# Designing a minibinder for very short patch repair endonuclease

The target is very short patch repair endonuclease from Bacteroidota: MDNLTPEQRRKNMQAIKSTATKDEVRIAKALWQLGYRYRKNNKKVFGKPDLTFAKYKIAIFIDSEFFHGKDWDLNQERIKSNREYWIPKIERNRKRDAEVNAYLISEEWKVIRFWSKEIQKELDTCLLKVQSEIEFSKSKSEGK

The starting binder has 90 residues: MKNIKVVVEYTEDKEVYVSASIDDDEESINLADGFDLDNIEDEDDIEYYGEMGAKAIIAQELDADDEEELDEELEEGNIELEFTLELEEE

Backbone model:
């Protein structure tokens, strides 16, 4: 739909220099304000999750839709420009994402992947998902 | 410091094109590539697609290995983004 006005077209944006960091910062700050504590960019966990809750073994990744190939079967057909560069690069990312997920799951981690647009548009839902997984982890540990 | 000027063109057929000039050298990519074109509804969508388009063009220019490397380069580069959305006209 072309609902945009000329004024919306001229907005000066500063977001490009920190796009991935911006989404990570948004959810990290919100979790911190709710009283949660975590590590950011934890290199000691395979796949270097953007956020980790070691106590609950929860790994959180924040993925951009283009670079991580959201709905790949459908969206790879939409890539018209520089397909020979982009399709292999995105497929490699998807393969690595799957390998990271499988490894972490085998080590009993809960893996949560959020799309960047989910963080931007539906932050509260993302927070509820994280909170739910923390509570599930607590009940599972306490039942042992 | 790199100056990136991003123009997002939006057609009645819901094709979205992003062109960028990087220090006055023009590059372009069709941002409909990999995105749901029906999601351009407001200013946040313009920012989202504009940022993604600029990142894709820069990633190609730098041959970045992954998005993390690209984000580090962008953060250090102090890139100034100027953003324009245009409806194609007759």
């Amino acid at each position: 739909m072309d609902n945009l006005t000329p004024e919306q077209r001229r907005k000066n944006m500063q977001a490009i220099k920190s796009t991935a960091t911006k989404d990570e910062v948004r959810i990290a700050k919100a979790l911190w304000q709710l009283g949660y504590r975590y590590r950011k960019n934890n290199k000691k966990v395979f796949g270097k999750p953007d956020l980790t809750f070691a106590k609950y073994k929860i790994a959180i990744f924040i993925d951009s839709e283009f670079f991580h190939g959201k709905d790949w079967d459908l969206n790879q057909e939409r890539i018209k420009s520089n397909r020979e560069y982009w399709i292999p690069k995105i497929e490699r990312n998807r393969k690595r994402d799957a390998e990271v997920n499988a490894y972490l799951i085998s080590e009993e981690w809960k893996v949560i992947r959020f799309w960047s647009k989910e963080i931007q548009k539906e932050l509260d839902t993302c927070l509820l998902k994280v909170q739910s997984e923390i509570e599930f982890s607590k009940s599972k540990s306490e039942g042992k | 410091m790199k100056n990136i000027k991003v123009v997002v063109e939006y057609t009645e057929d819901k094709e979205v094109y992003v062109s960028a000039s990087i220090d006055d050298d023009e590059e372009s990519i069709n941002l409909a590539d990999g995105f749901d074109l029906d999601n351009i509804e407001d200013e946040d969508d313009i920012e989202y697609y504009g940022e993604m388009g600029a990142k894709a063009i820069i990633a190609q220019e730098l041959d970045a290995d992954d998005e993390e490397e690209l984000d580090e380069e962008l953060e250090e580069g102090n890139i100034e983004l100027e953003f324009t959305l245009e409806l194609e006209e007759e």

The binder's first helix lies against the target's aromatic F66, F67, Y85 and W86, and reaches a target helix bearing K117, Q120 and K121. All structures and effects on binding here are computed, not measured. Each round modifies the incumbent, the best design so far.

## Round 1: A to I at position 56

This variant is predicted to behave as an improved binder and becomes the incumbent. In the first helix, alanine touches target F66 and W86; isoleucine also reaches F67. The larger hydrophobic side chain probably fills the space between these rings better.

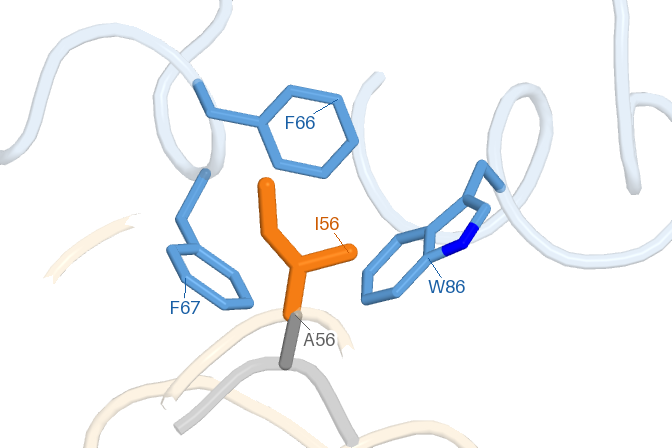
A to I at position 56 beside target F66, F67 and W86, with the old side chain gray, the new one orange and target residues blue. These views use one predicted model apiece and draw its polar contacts as dashes; the text counts only contacts that most of the models share.

## Round 2: Y to D at position 48, Y to K at 49

After these substitutions, predicted affinity is lower. In the incumbent's first helix, Y48 hydrogen-bonds to target E65 and rests against S116, K117 and Q120, while Y49 hydrogen-bonds to K117. The variant cannot be placed reliably, and either lost ring could be responsible.

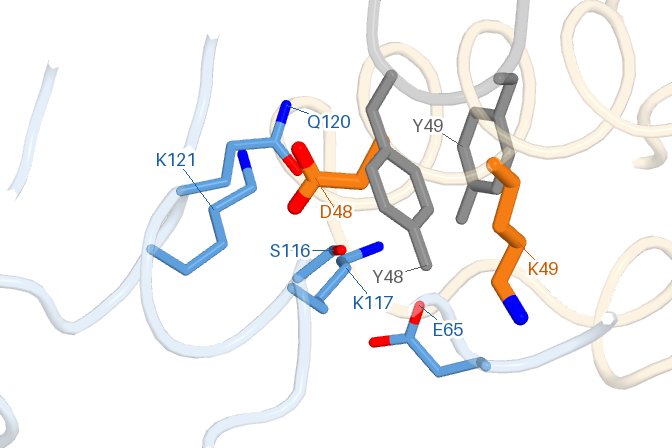
Y to D at 48 and Y to K at 49, laid onto the incumbent's pose near target E65, K117 and Q120.

## Round 3: A to G at position 59, D to L at 63, L to Y at 74, I to A at 79

This variant looks like a far worse binder in the prediction, with no dependable pose. The incumbent's A59 touches target F67 and W86, its D63 hydrogen-bonds to Y85, and its L74 touches S18; position 79 has no consistent contact. Glycine may loosen the helix and leucine cannot replace aspartate's hydrogen bond, but the effects are inseparable.

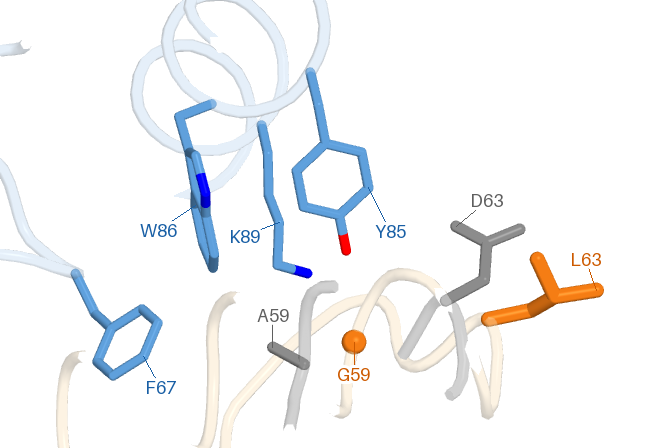
A to G at 59 and D to L at 63, with target F67, Y85, W86 and K89.

## Round 4: A to R at position 59, L to I at 81

This variant is predicted to behave as a severely compromised binder, and its placement is uncertain. Arginine may crowd target F67 and W86 where alanine fits. The accompanying strand substitution could also matter, since the binder's L81 shares a backbone hydrogen bond with target I16.

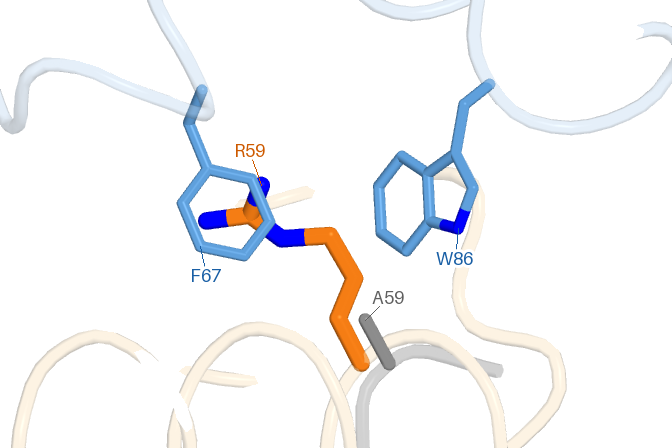
A to R at 59, laid onto the incumbent's pose beside target F67 and W86.

## Round 5: F to Y at position 35, E to V at 67, E to D at 80, L to V at 81

After these substitutions, expected affinity is lower. The original residues all engage the target: 35 touches F66, 67 hydrogen-bonds to S64 and touches F67, 80 forms a salt bridge with K17, and 81 bonds to I16's backbone. Valine at 67 cannot supply that side-chain hydrogen bond, but without a trustworthy pose no single cause emerges.

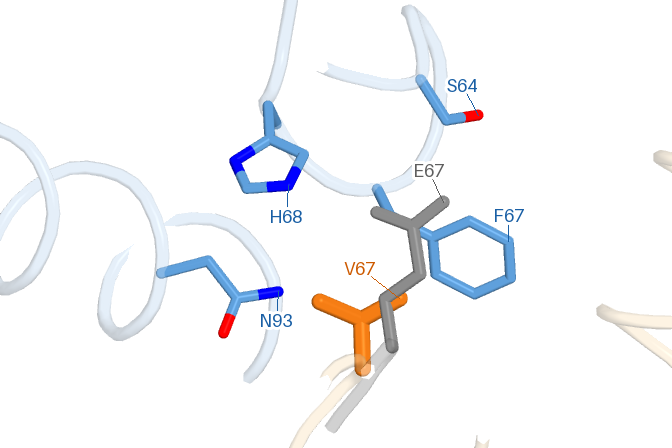
E to V at 67, with target S64, F67, H68 and N93.

## Round 6: D to E at position 38

In the prediction, this variant looks neither better nor worse, so the incumbent stays. Both residues are acidic, and neither holds a consistent target contact from this loop.

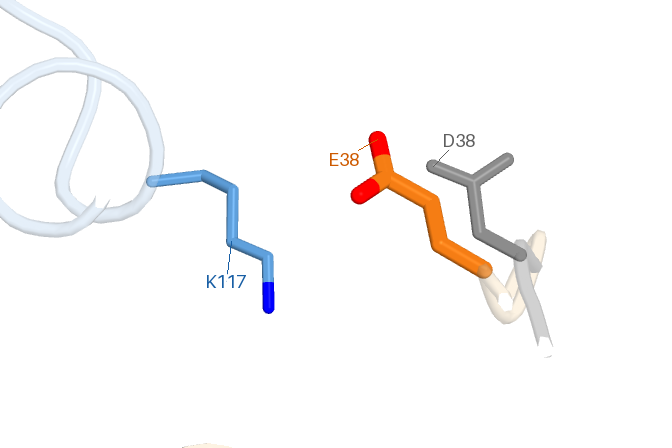
D to E at 38, with target K117.

## Round 7: E to K at position 75

This variant is predicted to behave much like the incumbent and is not kept. On the second helix, glutamate touches target T21; lysine instead meets A20, hydrogen-bonds to N41 and forms salt bridges with E24 and D50. Exposed charge pairs compete with water, which may explain why they bring no gain.

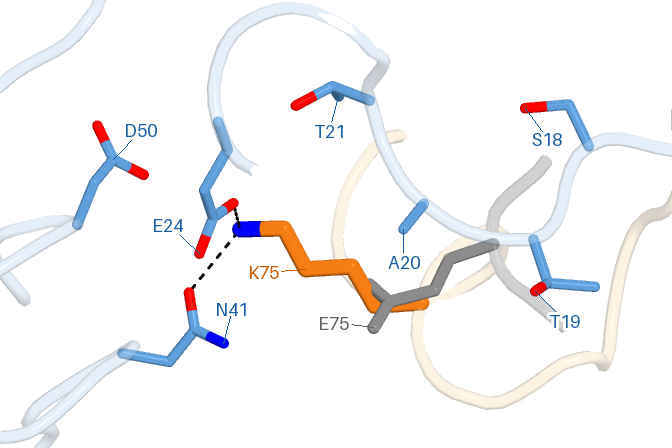
E to K at 75, with target A20, T21, E24, N41 and D50.

## Round 8: M to L at position 52

After this substitution, predicted affinity is about the same, and methionine stays. Leucine keeps the first helix's hydrophobic contact with target F67 and gives up S64, apparently at little cost.

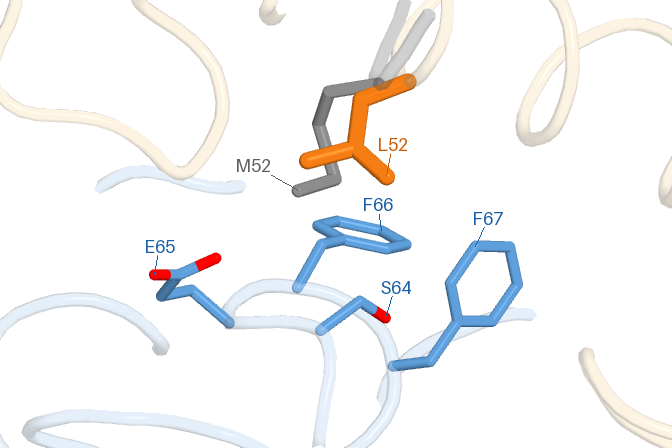
M to L at 52, with target S64, F66 and F67.

## Round 9: Y to D at position 49

This variant is predicted to look far worse than the incumbent, and no convincing pose emerges. Tyrosine's hydrogen bond reaches target K117, yet an acid that might attract this lysine is no replacement. Together with round 2, this suggests that the ring's reach or bulk matters more than charge.

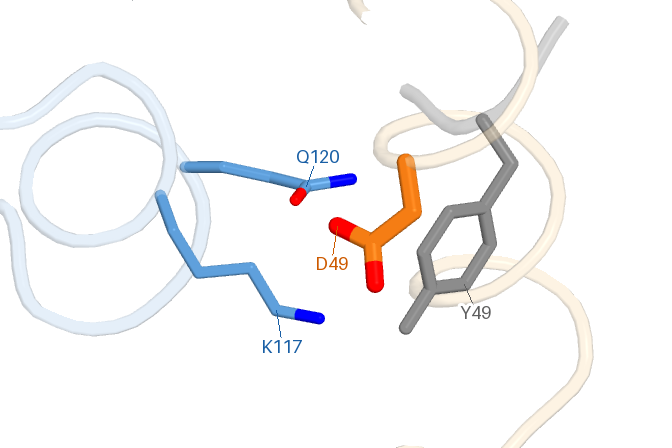
Y to D at 49, laid onto the incumbent's pose near target K117 and Q120.

## Round 10: D to N at position 45

This variant is predicted to behave as a compromised binder, with an uncertain pose. Aspartate in the first helix forms a salt bridge with target K121. Asparagine is similarly shaped but neutral, so the charge probably matters.

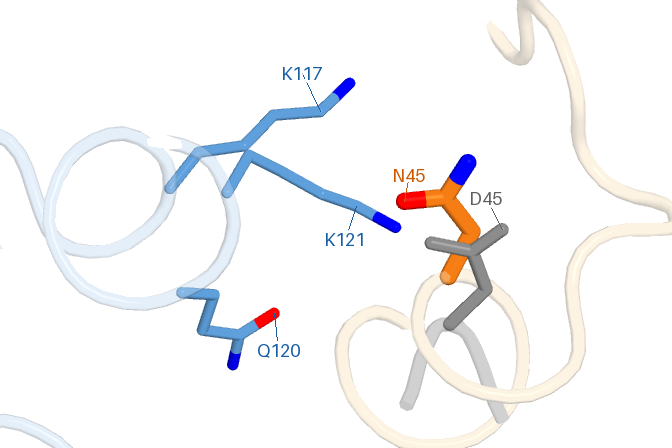
D to N at 45, with target K117, Q120 and K121.

## Round 11: L to V at position 37, I to A at 56

After these substitutions, predicted affinity is lower and the pose is unreliable. The binder's loop residue L37 has no regular target contact, whereas its I56 touches target F66, F67 and W86. Shrinking 56 is the likelier cause, consistent with round 1.

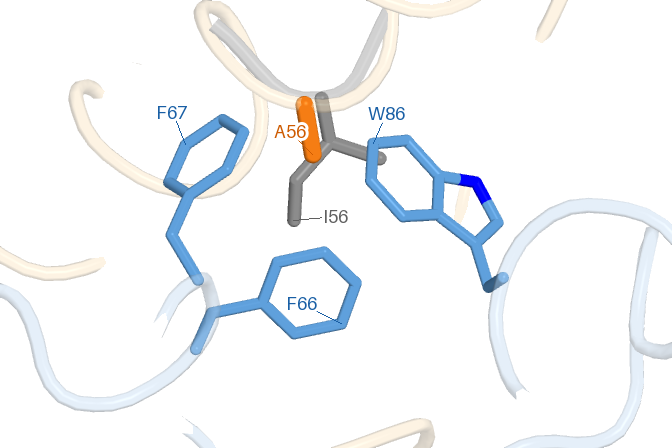
I to A at 56, with target F66, F67 and W86.

## Round 12: E to L at position 51, Q to M at 60

This variant looks equivalent in the prediction and is set aside. Both residues at 51 touch target T19. At 60, methionine lies against target N82, Y85 and W86 but loses glutamine's hydrogen bonds to N82 and W86. Added hydrophobic contact may offset that loss.

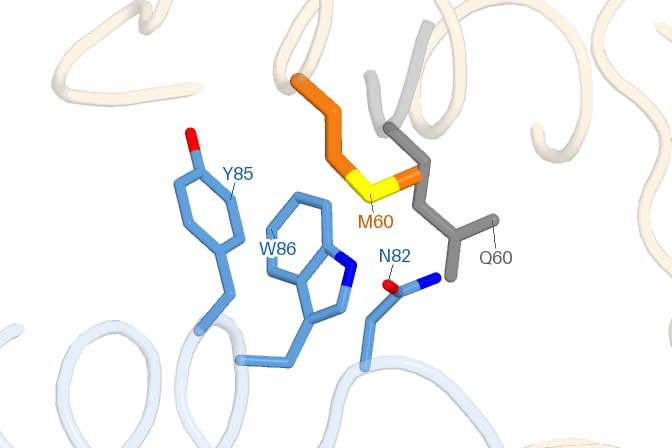
Q to M at 60, with target N82, Y85 and W86.

## Round 13: G to M at position 34

This variant is predicted to behave as an improved binder and becomes the incumbent. The loop glycine offers only a backbone hydrogen bond to target R78. Methionine reaches target F66, I79 and S81, plausibly covering hydrophobic surface that glycine cannot. The neighboring binder D33 also gains a backbone hydrogen bond to target K80.

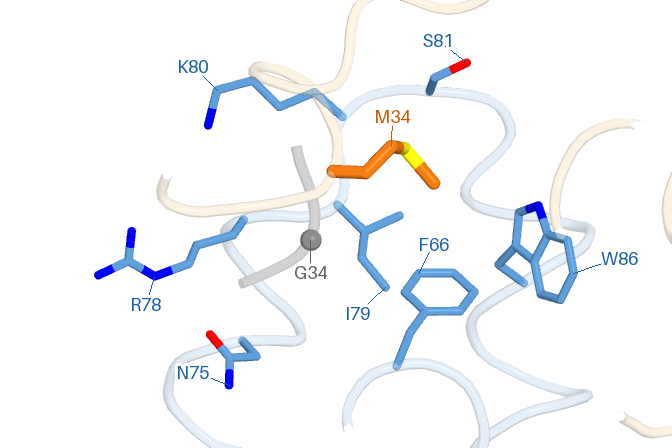
G to M at 34, with target F66, R78, I79 and S81.

## Round 14: E to K at position 27, E to L at 47

After these substitutions, predicted affinity is higher, and both carry forward. Strand position 27 has no lasting target contact either way. In the first helix, 47 trades a salt bridge with target K22 for hydrophobic contact with I16. That trade may explain the gain, though it is not tested alone.

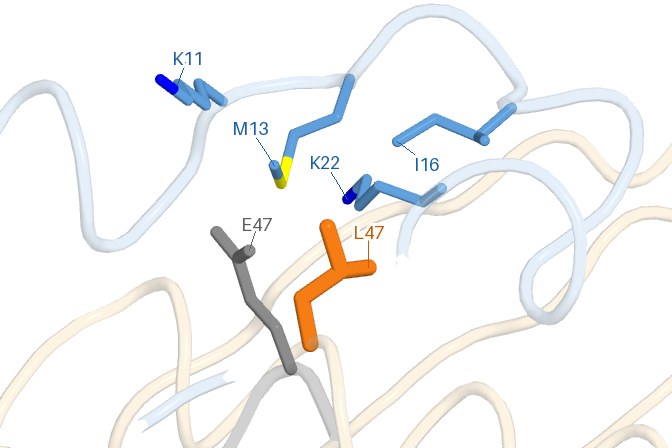
E to L at 47, with target I16 and K22.

## Round 15: D to E at position 44, E to D at 88

This variant is predicted to look much like the incumbent, which stays. Glutamate at 44 keeps the backbone hydrogen bond to target Q120, and its greater length allows a salt bridge with R26. Position 88 remains unengaged. Elsewhere, binder E72 loses its salt bridge with target K48, perhaps canceling any benefit.

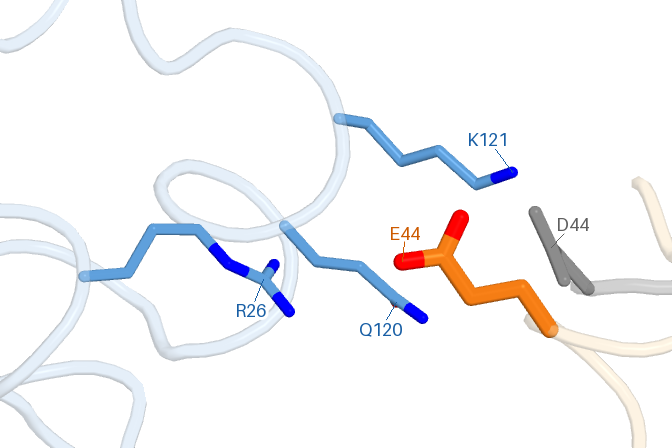
D to E at 44, with target R26, Q120 and K121.

## Round 16: F to M at position 35, Y to W at 48, D to L at 71, E to D at 88

This variant is predicted to behave as an improved binder, and all four substitutions are kept. Tryptophan at 48 retains contact with target S116, K117 and Q120 and hydrogen-bonds to D23 instead of E65. Position 35 gives up target E65, F66 and N75 and only grazes R78. Position 71 goes from resting against target A20 to brushing T19, A20 and T21, while 88 stays unengaged. Binder D65 also gains a salt bridge with target R92. The larger ring at 48 may help, but no substitution can take sole credit.

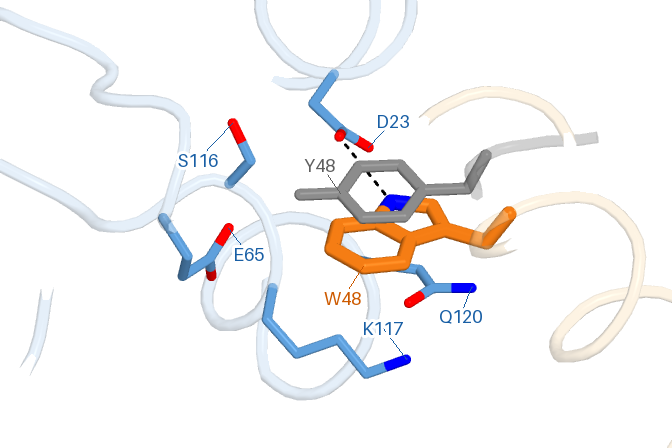
Y to W at 48, with target D23, E65, S116, K117 and Q120.

## What this target wants

The round 16 design is the best overall, with a confidently modeled interface and far better predicted binding than the start: MKNIKVVVEYTEDKEVYVSASIDDDEKSINLADMMDLDNIEDEDDILWYGEMGAKIIIAQELDADDEEELLEELEEGNIELEFTLELDEE

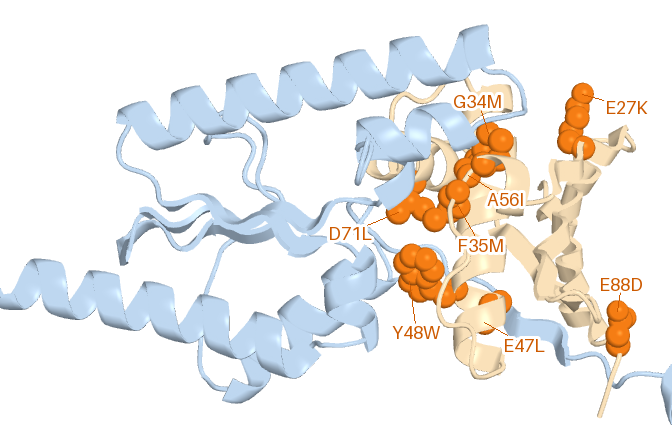
The final complex, with the target pale blue, the binder pale orange and side chains that differ from the start as orange spheres.

The predictions favor hydrophobic side chains around target F66: isoleucine at binder position 56 and methionine at 34, each supported by a single substitution. They also favor tyrosine at 49 and an acid at 45, facing target K117 and K121.

Less directly, they favor a large aromatic at 48, alanine at 59 and leucine at 47, although 47 is not among the final contacts. Glutamine at 60 bonds to target N82 and W86, while binder acids at 63, 65 and 66 meet target K89, R92 and R96.

Avoid replacing the rings at 48 and 49 with charges, neutralizing 45 or shrinking 56, and be wary of glycine or arginine at 59. Extra salt bridges from 44 or 75 bring no predicted gain.